Interviewer: The target is FlgB, a flagellar basal body rod protein from Lysobacter. The site combines helices and loops, with both acidic and nonpolar patches.

The target sequence is: MSSEITIDAVRLALGMQEMQARVASTNIANANRPGAQALRVNFSALQQSLGDIASGSGSGDMASELLDAEAALQSAGPIVSGLPINLDQEVGSMVIAGTRYQALGEALSRQFGLMRLAISGRS

The starting nanobody is: QVQLVESGGGLVRTGGSLRLSCAASGSISSIFRAKWYRQAPGLQREWIATIRSQRPNSYASSVEGRFTGSRENEETVYLYLNNLEPEDTAVYYCEVLIFRTLETYWGQGTQVTVSS

Computed backbone of the complex, before any changes:
């Protein structure tokens, strides 16, 4: 997997975690409204695409798959789940998404550092 | 709930053509993109095409130049199978990603049989 594909995949994963955290935060803000229903996002398809790319078992061109997944994420919106808000679950989800966001950000920073070393080593 | 119906399969001679269709129905049925796969008996499922609305389609090398996908509307995509060979005999499946909700659905498959 090329460095460019890896960077794009990490950026997609960052976007997924950001949206998850925003949805959880919205649910937390609405938790004491009578009749409020939890908002959800479904990233199963995007998670599958990232898994396929990481394993090299994806369909077709990896770059095109990532562009599709990024465009799909940009079109995504939260769905009303029909279920009441569970505050403890939403706080947990927000913390997990934030932790994953920070870890992905660190991984991306390391990837940029490796690219600079590779370029410098050739010059 | 979205229901996905594939159709257009059948028996055709070598060199023949077929048009497969994949139609989504339900309360929210706008297709973001569709993928076509096929599975011959005893083999692994093979990706063959990705049909998009805003970017060029992608095709597996085994079918490029012979198969062409198109989008009829927000709910229906086609796959045109031209210059069919016996090796193209398989059950063809459509997998769709629904706009906004990002849910995925698979059809039940449509049989394509290419005789010598």
């Amino acid at each position: 997997m090329s460095s460019e594909i890896t960077i794009d995949a990490v950026r997609l994963a960052l976007g997924m975690q950001e949206m998850q955290a925003r949805v959880a935060s919205t649910n937390i803000a609405n938790a004491n409204r009578p009749g409020a229903q939890a908002l959800r996002v479904n990233f199963s398809a995007l998670q599958q695409s990232l898994g396929d790319i990481a394993s090299g078992s994806g369909s077709g061109d990896m770059a095109s798959e990532l562009l599709d997944a990024e465009a799909a994420l940009q079109s995504a919106g939260p769905i009303v789940s029909g279920l009441p808000i569970n505050l403890d679950q939403e706080v947990g989800s927000m913390v997990i998404a934030g932790t994953r966001y920070q870890a992905l950000g660190e991984a991306l920073s390391r990837q940029f550092g490796l690219m600079r070393l590779a370029i410098s080593g050739r010059s | 709930q979205v229901q996905l119906v594939e159709s257009g399969g059948g028996l055709v001679r070598t060199g023949g053509s077929l048009r497969l269709s994949c139609a989504a129905s339900g309360s929210i049925s706008s297709i973001f993109r569709a993928k076509w796969y096929r599975q011959a008996p005893g083999l692994q499922r093979e990706w063959i095409a990705t049909i998009r609305s805003q970017r060029p389609n992608s095709y597996a090398s085994s079918v490029e130049g012979r198969f062409t996908g198109s989008r009829e509307n927000e709910e229906t995509v086609y796959l045109y199978l031209n210059n069919l060979e016996p090796e193209d005999t398989a059950v063809y499946y459509c997998e769709v990603l629904i706009f906004r909700t990002l849910e995925t659905y698979w059809g039940q498959g449509t049989q394509v049989t290419v005789s010598s």

How should we read the results?

Designer: Both structures and outcomes come from a predictive model, so real binding may differ. Numbering is sequential along each chain, without an antibody scheme. Every replacement is in the nanobody, and each variant is compared with the current lead, initially the starting design.

Interviewer: What does L102D do in CDR3?

Designer: It is predicted to impair binding severely. Leucine rests against the target's L46, A72 and A76, whereas the aspartate variant has no reliable placement. Burying a charge in that nonpolar patch is probably costly.

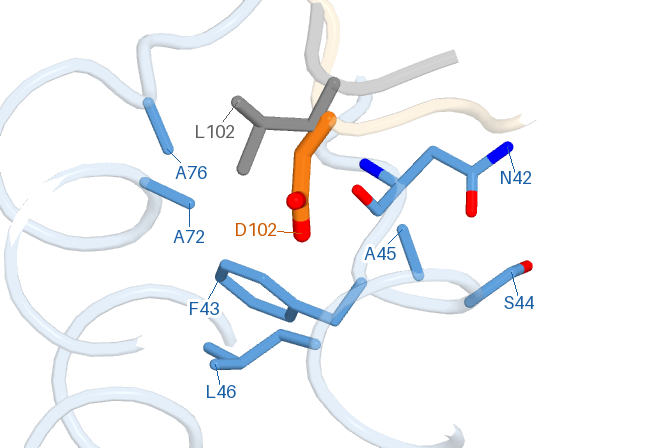
L102D near target L46, A72 and A76, with the old side chain gray, the new one orange and target residues blue. In every panel, a dashed line is a polar contact in that particular model; a bond that most other predictions lack is treated as absent in the text.

Interviewer: And R52K, in CDR2?

Designer: That is predicted to impair binding. Lysine keeps arginine's packing and salt bridge with target D68 and adds a hydrogen bond to target S64, so the contacts don't explain the decline.

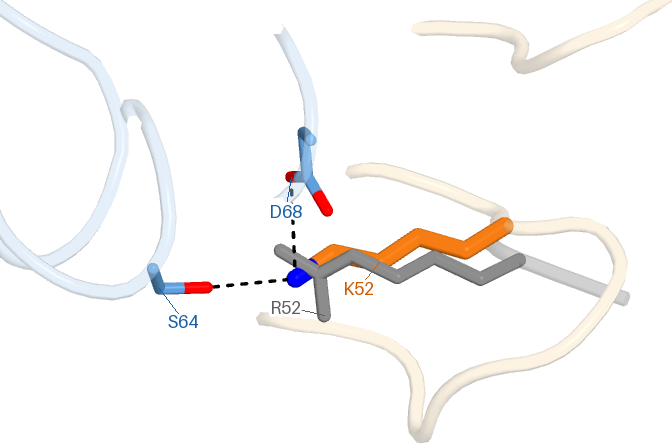
R52K beside target S64 and D68.

Interviewer: What about L102Q?

Designer: The model predicts greatly impaired binding. Glutamine hydrogen-bonds to target S75 but keeps only A76 of leucine's packing partners. Binder E103 gains a hydrogen bond to target N42, while binder R100 loses its backbone bond to target G77. Even a neutral polar group seems ill-suited here.

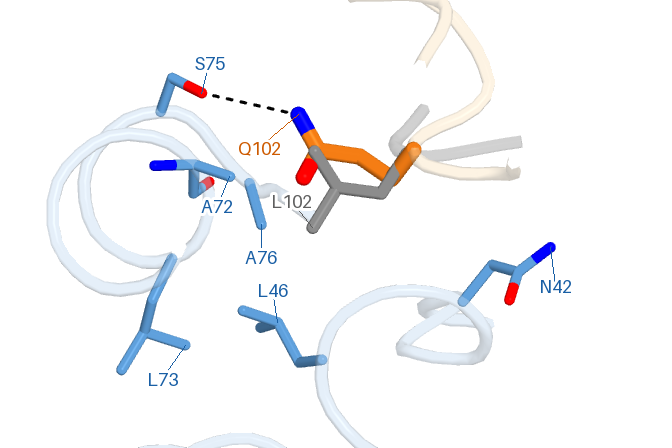
L102Q among target L46, A72, S75 and A76.

Interviewer: How does F32I/R100Q, spanning CDR1 and CDR3, fare?

Designer: It is predicted to impair binding sharply. In the current lead, F32 lies against target A71 and A72, and R100 bonds to target G77 through the backbone. The variant finds no convincing position, and neither replacement can be blamed alone.

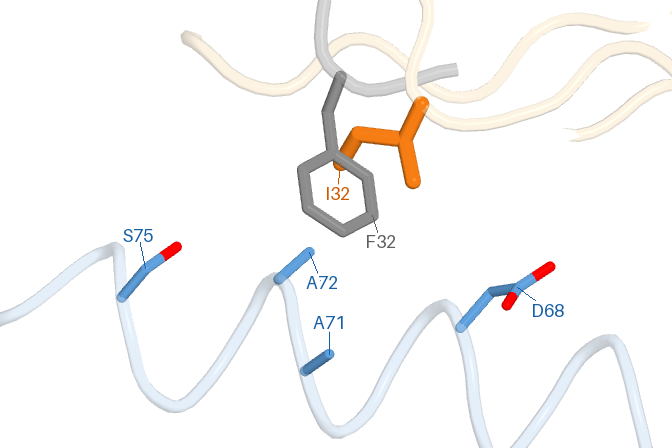
F32I near target A71 and A72.

Interviewer: And R55H/T104S, in CDR2 and CDR3?

Designer: Impaired binding is predicted. R55 packs against target L67 and forms a salt bridge with D68, while T104 only grazes target A45. Neither new residue holds a steady contact. The lost bridge may matter, though the pair doesn't isolate it.

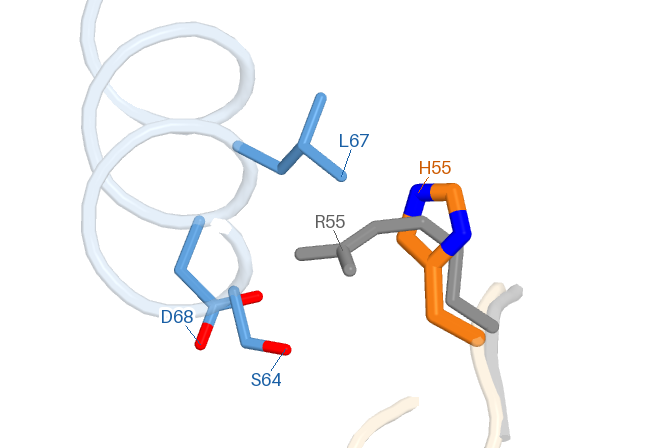
R55H beside target S64, L67 and D68.

Interviewer: What happens with L97P in CDR3?

Designer: Binding is predicted to be badly impaired. Leucine merely brushes target A45 and A72, yet the proline variant has no dependable placement. Proline restricts the backbone and lacks an amide hydrogen, so it may distort the base of the loop.

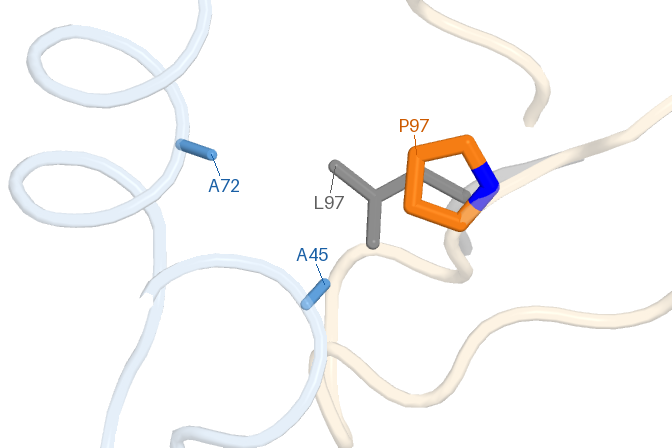
L97P near target A45 and A72.

Interviewer: And R52H?

Designer: It is predicted to impair binding. Histidine packs against target S64 and D68, but a hydrogen bond replaces the salt bridge. Binder F32 and S53 gain contacts with D68 too, apparently without making up for the arginine.

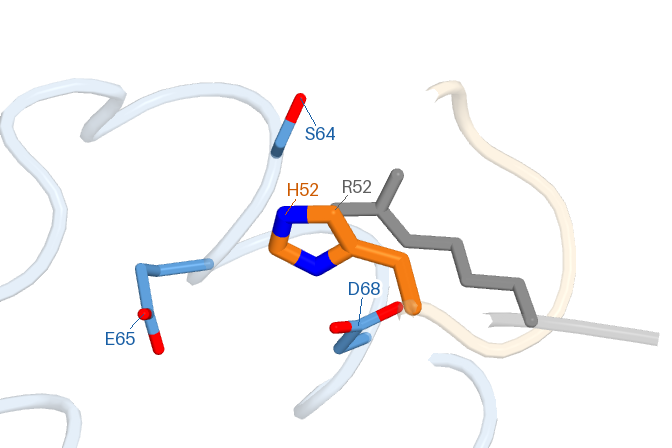
R52H beside target S64, E65 and D68.

Interviewer: What of F32R/S58L?

Designer: Together they are predicted to impair binding heavily, leaving the complex's arrangement uncertain. Arginine may suit the target alanines under F32 poorly, but CDR2's S58, which skims target S64, changes too.

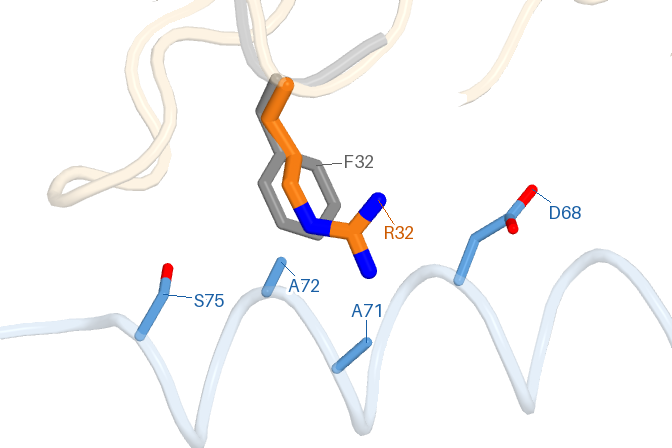
F32R, laid onto the earlier design's pose, near target A71 and A72.

Interviewer: And F32L/R55S?

Designer: A large impairment of binding is expected. Leucine contacts target A72 and S75 instead of A71 and A72, while serine loses the bridge to target D68 and hardly reaches L67. Binder R100 also loses its bond to target G77, and binder L102 its packing with target L46.

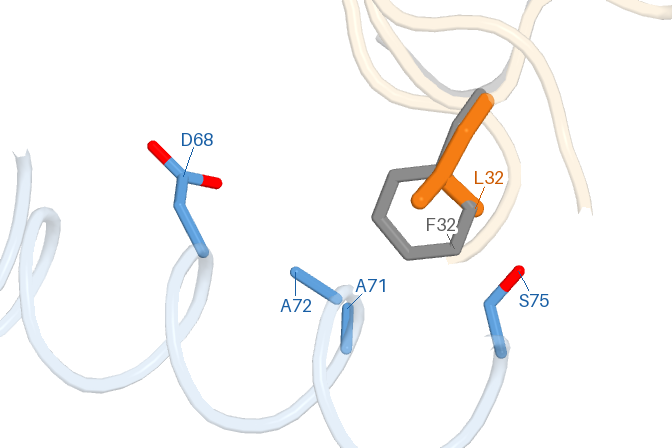
F32L near target A71, A72 and S75.

Interviewer: How about R55K?

Designer: It is predicted to impair binding greatly. Lysine keeps the charge but only grazes target L67 and D68, losing both packing and salt bridge. Arginine's longer reach and broad, flat tip probably matter here.

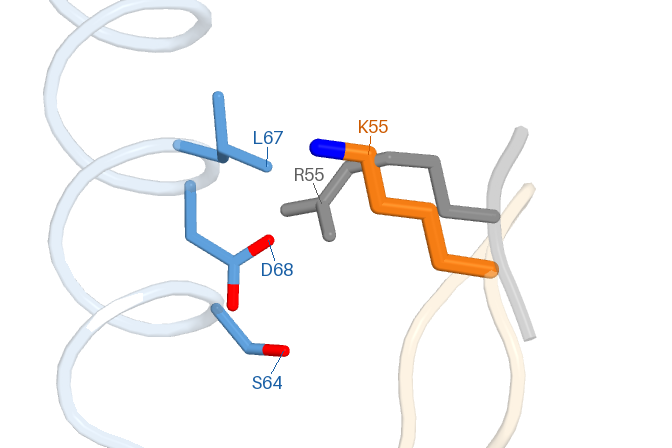
R55K beside target L67 and D68.

Interviewer: What does T101S/L102H do in CDR3?

Designer: The prediction is severely impaired binding, with no trustworthy placement. T101 only brushes target N42 and I79, whereas L102 sits on the nonpolar patch. Losing leucine is a plausible cause given its single replacements, though serine may contribute.

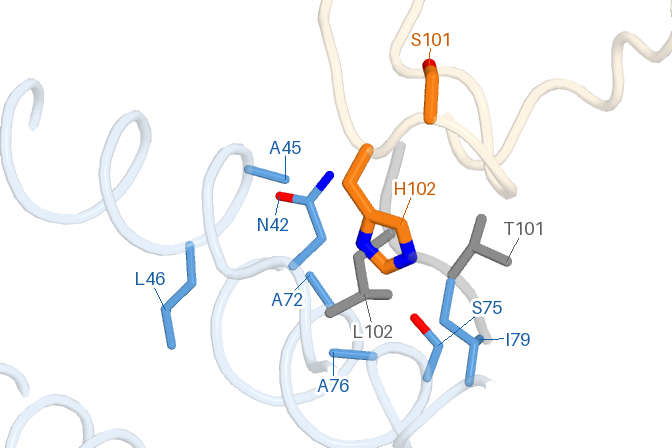
T101S/L102H near target N42, L46, A72, A76 and I79.

Interviewer: And R55Y/F99Y?

Designer: This pair is predicted to impair binding. At CDR3 position 99, either ring lies against target S75. Y55 keeps the packing with target L67 but loses the bridge to D68, again suggesting that arginine is useful there.

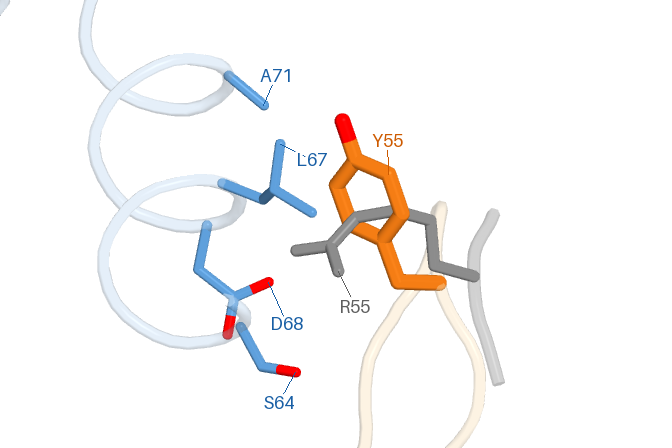
R55Y beside target L67, D68 and A71.

Interviewer: What about L97A/F99R?

Designer: It is predicted to improve binding, and becomes the current lead. The new residues touch little: A97 grazes target A45, and R99 trades packing on target S75 for glancing contacts with A72, S75 and A76.

However, the nanobody shifts. Its F32 gains packing on target A45, its R33 hydrogen-bonds to that residue's backbone, and its K35 gains a salt bridge with target D52. In exchange, F32 leaves target A71, K35 loses its bond to target S59, and R52 stops packing on target D68. The benefit may come from this repositioning, and neither replacement can take sole credit.

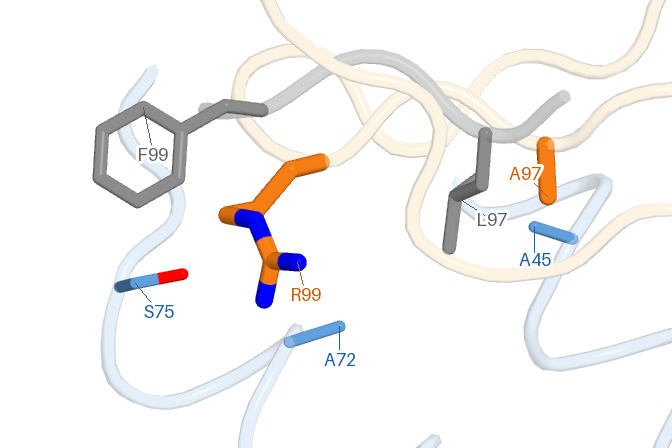
L97A/F99R near target A45, A72 and S75.

Interviewer: And T104L?

Designer: The model predicts improved binding, so this replacement joins the current lead. Threonine packs against target A45 and makes a backbone hydrogen bond with S44; leucine packs across S44, A45 and Q48. The broader nonpolar contact seems to outweigh lost hydrogen bonds, including those from binder Y37 to target Q48 and binder L102 to target S44.

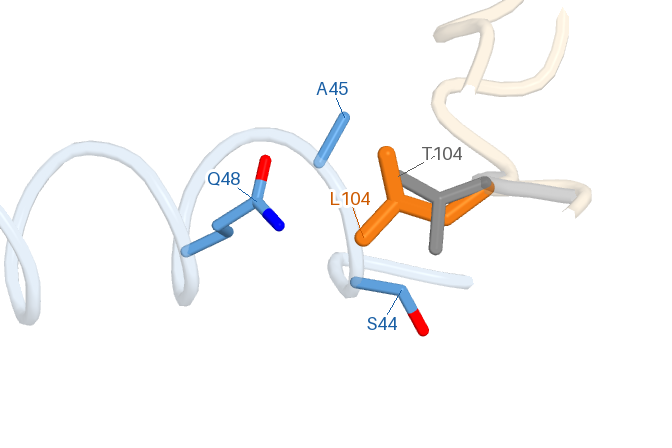
T104L beside target S44, A45 and Q48.

Interviewer: How does R55M/E103T fare?

Designer: It is predicted to impair binding drastically. In the current lead, R55 contacts target S64 and L67 and bridges to D68, while CDR3's E103 rests on target N42. The variant cannot be placed reliably. Methionine cannot form that bridge, but either replacement could contribute.

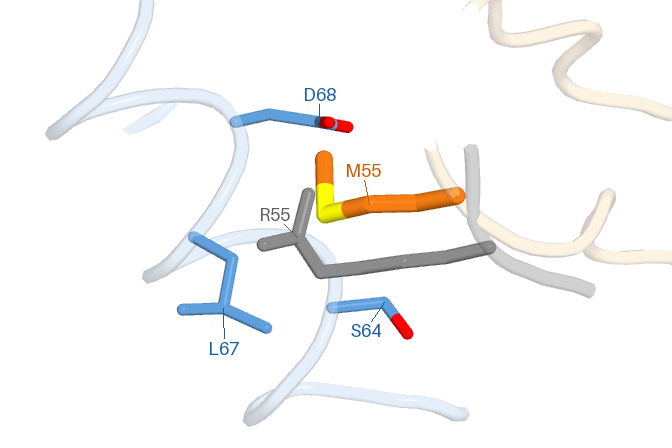
R55M near target S64, L67 and D68.

Interviewer: And R100V/L102Q?

Designer: Binding is expected to be strongly impaired. Valine loses the backbone bond to target G77 and just skims I79. Glutamine keeps a backbone bond to target A45 and packing with A72 and A76, but loses F43, L46 and L73. Binder F32 swaps target A45 and D68 for A71, and binder R33 loses its bridge to target E65. This echoes L102Q alone, though valine's share is unknown.

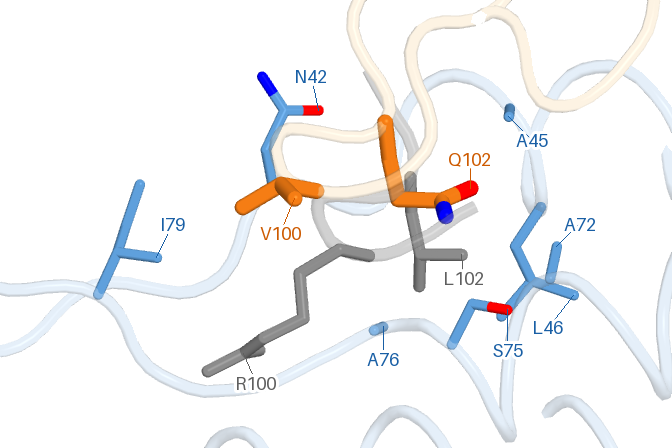
R100V/L102Q near target A45, L46, A72, A76 and I79.

Interviewer: What about R52H/R99P?

Designer: That is predicted to impair binding severely. Histidine again exchanges the salt bridge to target D68 for a hydrogen bond, and loses arginine's bond to the backbone of target S59. Proline, like R99, makes only glancing contacts but might strain CDR3. Binder K35, S58 and L102 also lose contacts with target G58, G60 and L73, respectively.

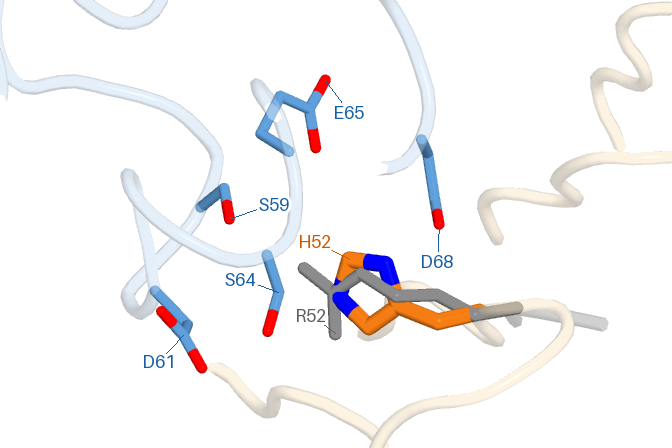
R52H near target S59, S64 and D68.

Interviewer: Which design comes out best overall?

Designer: The one carrying L97A/F99R/T104L. It is predicted to improve binding over the start, with a confidently modelled interface.

Its sequence is: QVQLVESGGGLVRTGGSLRLSCAASGSISSIFRAKWYRQAPGLQREWIATIRSQRPNSYASSVEGRFTGSRENEETVYLYLNNLEPEDTAVYYCEVAIRRTLELYWGQGTQVTVSS

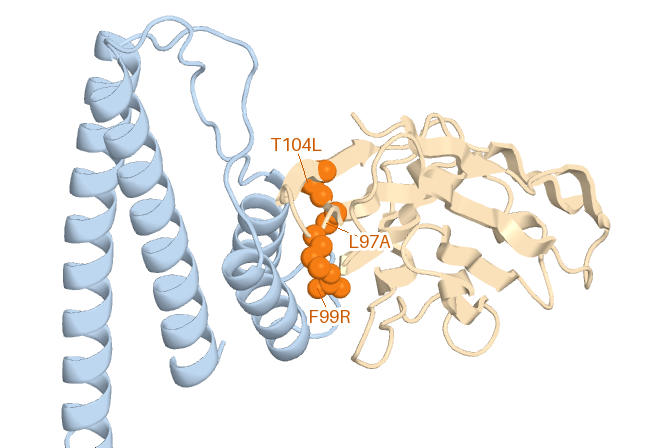
The final complex, with the target pale blue, the binder pale orange and the L97A/F99R/T104L side chains as orange spheres.

Interviewer: So what does this target want from a binder?

Designer: The predictions favor nonpolar packing alongside a set of salt bridges. Binder L102 covers target F43, L46, A72, L73 and A76, with binder F32 and L104 extending the packing. The backbones of binder R100 and L102 bond to target G77 and A45.

On the acidic side, they favor arginine at binder positions 52 and 55, both facing target D68, where even lysine falls short. Binder R33 and K35 pair with target E65, and K35 also with D52, while framework W47 covers the target's G58 to G60 loop. Alanine at 97 and arginine at 99 are favored as a pair.

The predictions argue against polar or charged residues at 102, proline at 97, and replacing either arginine facing D68. Replacing F32 also looks risky, though that evidence comes only from paired replacements.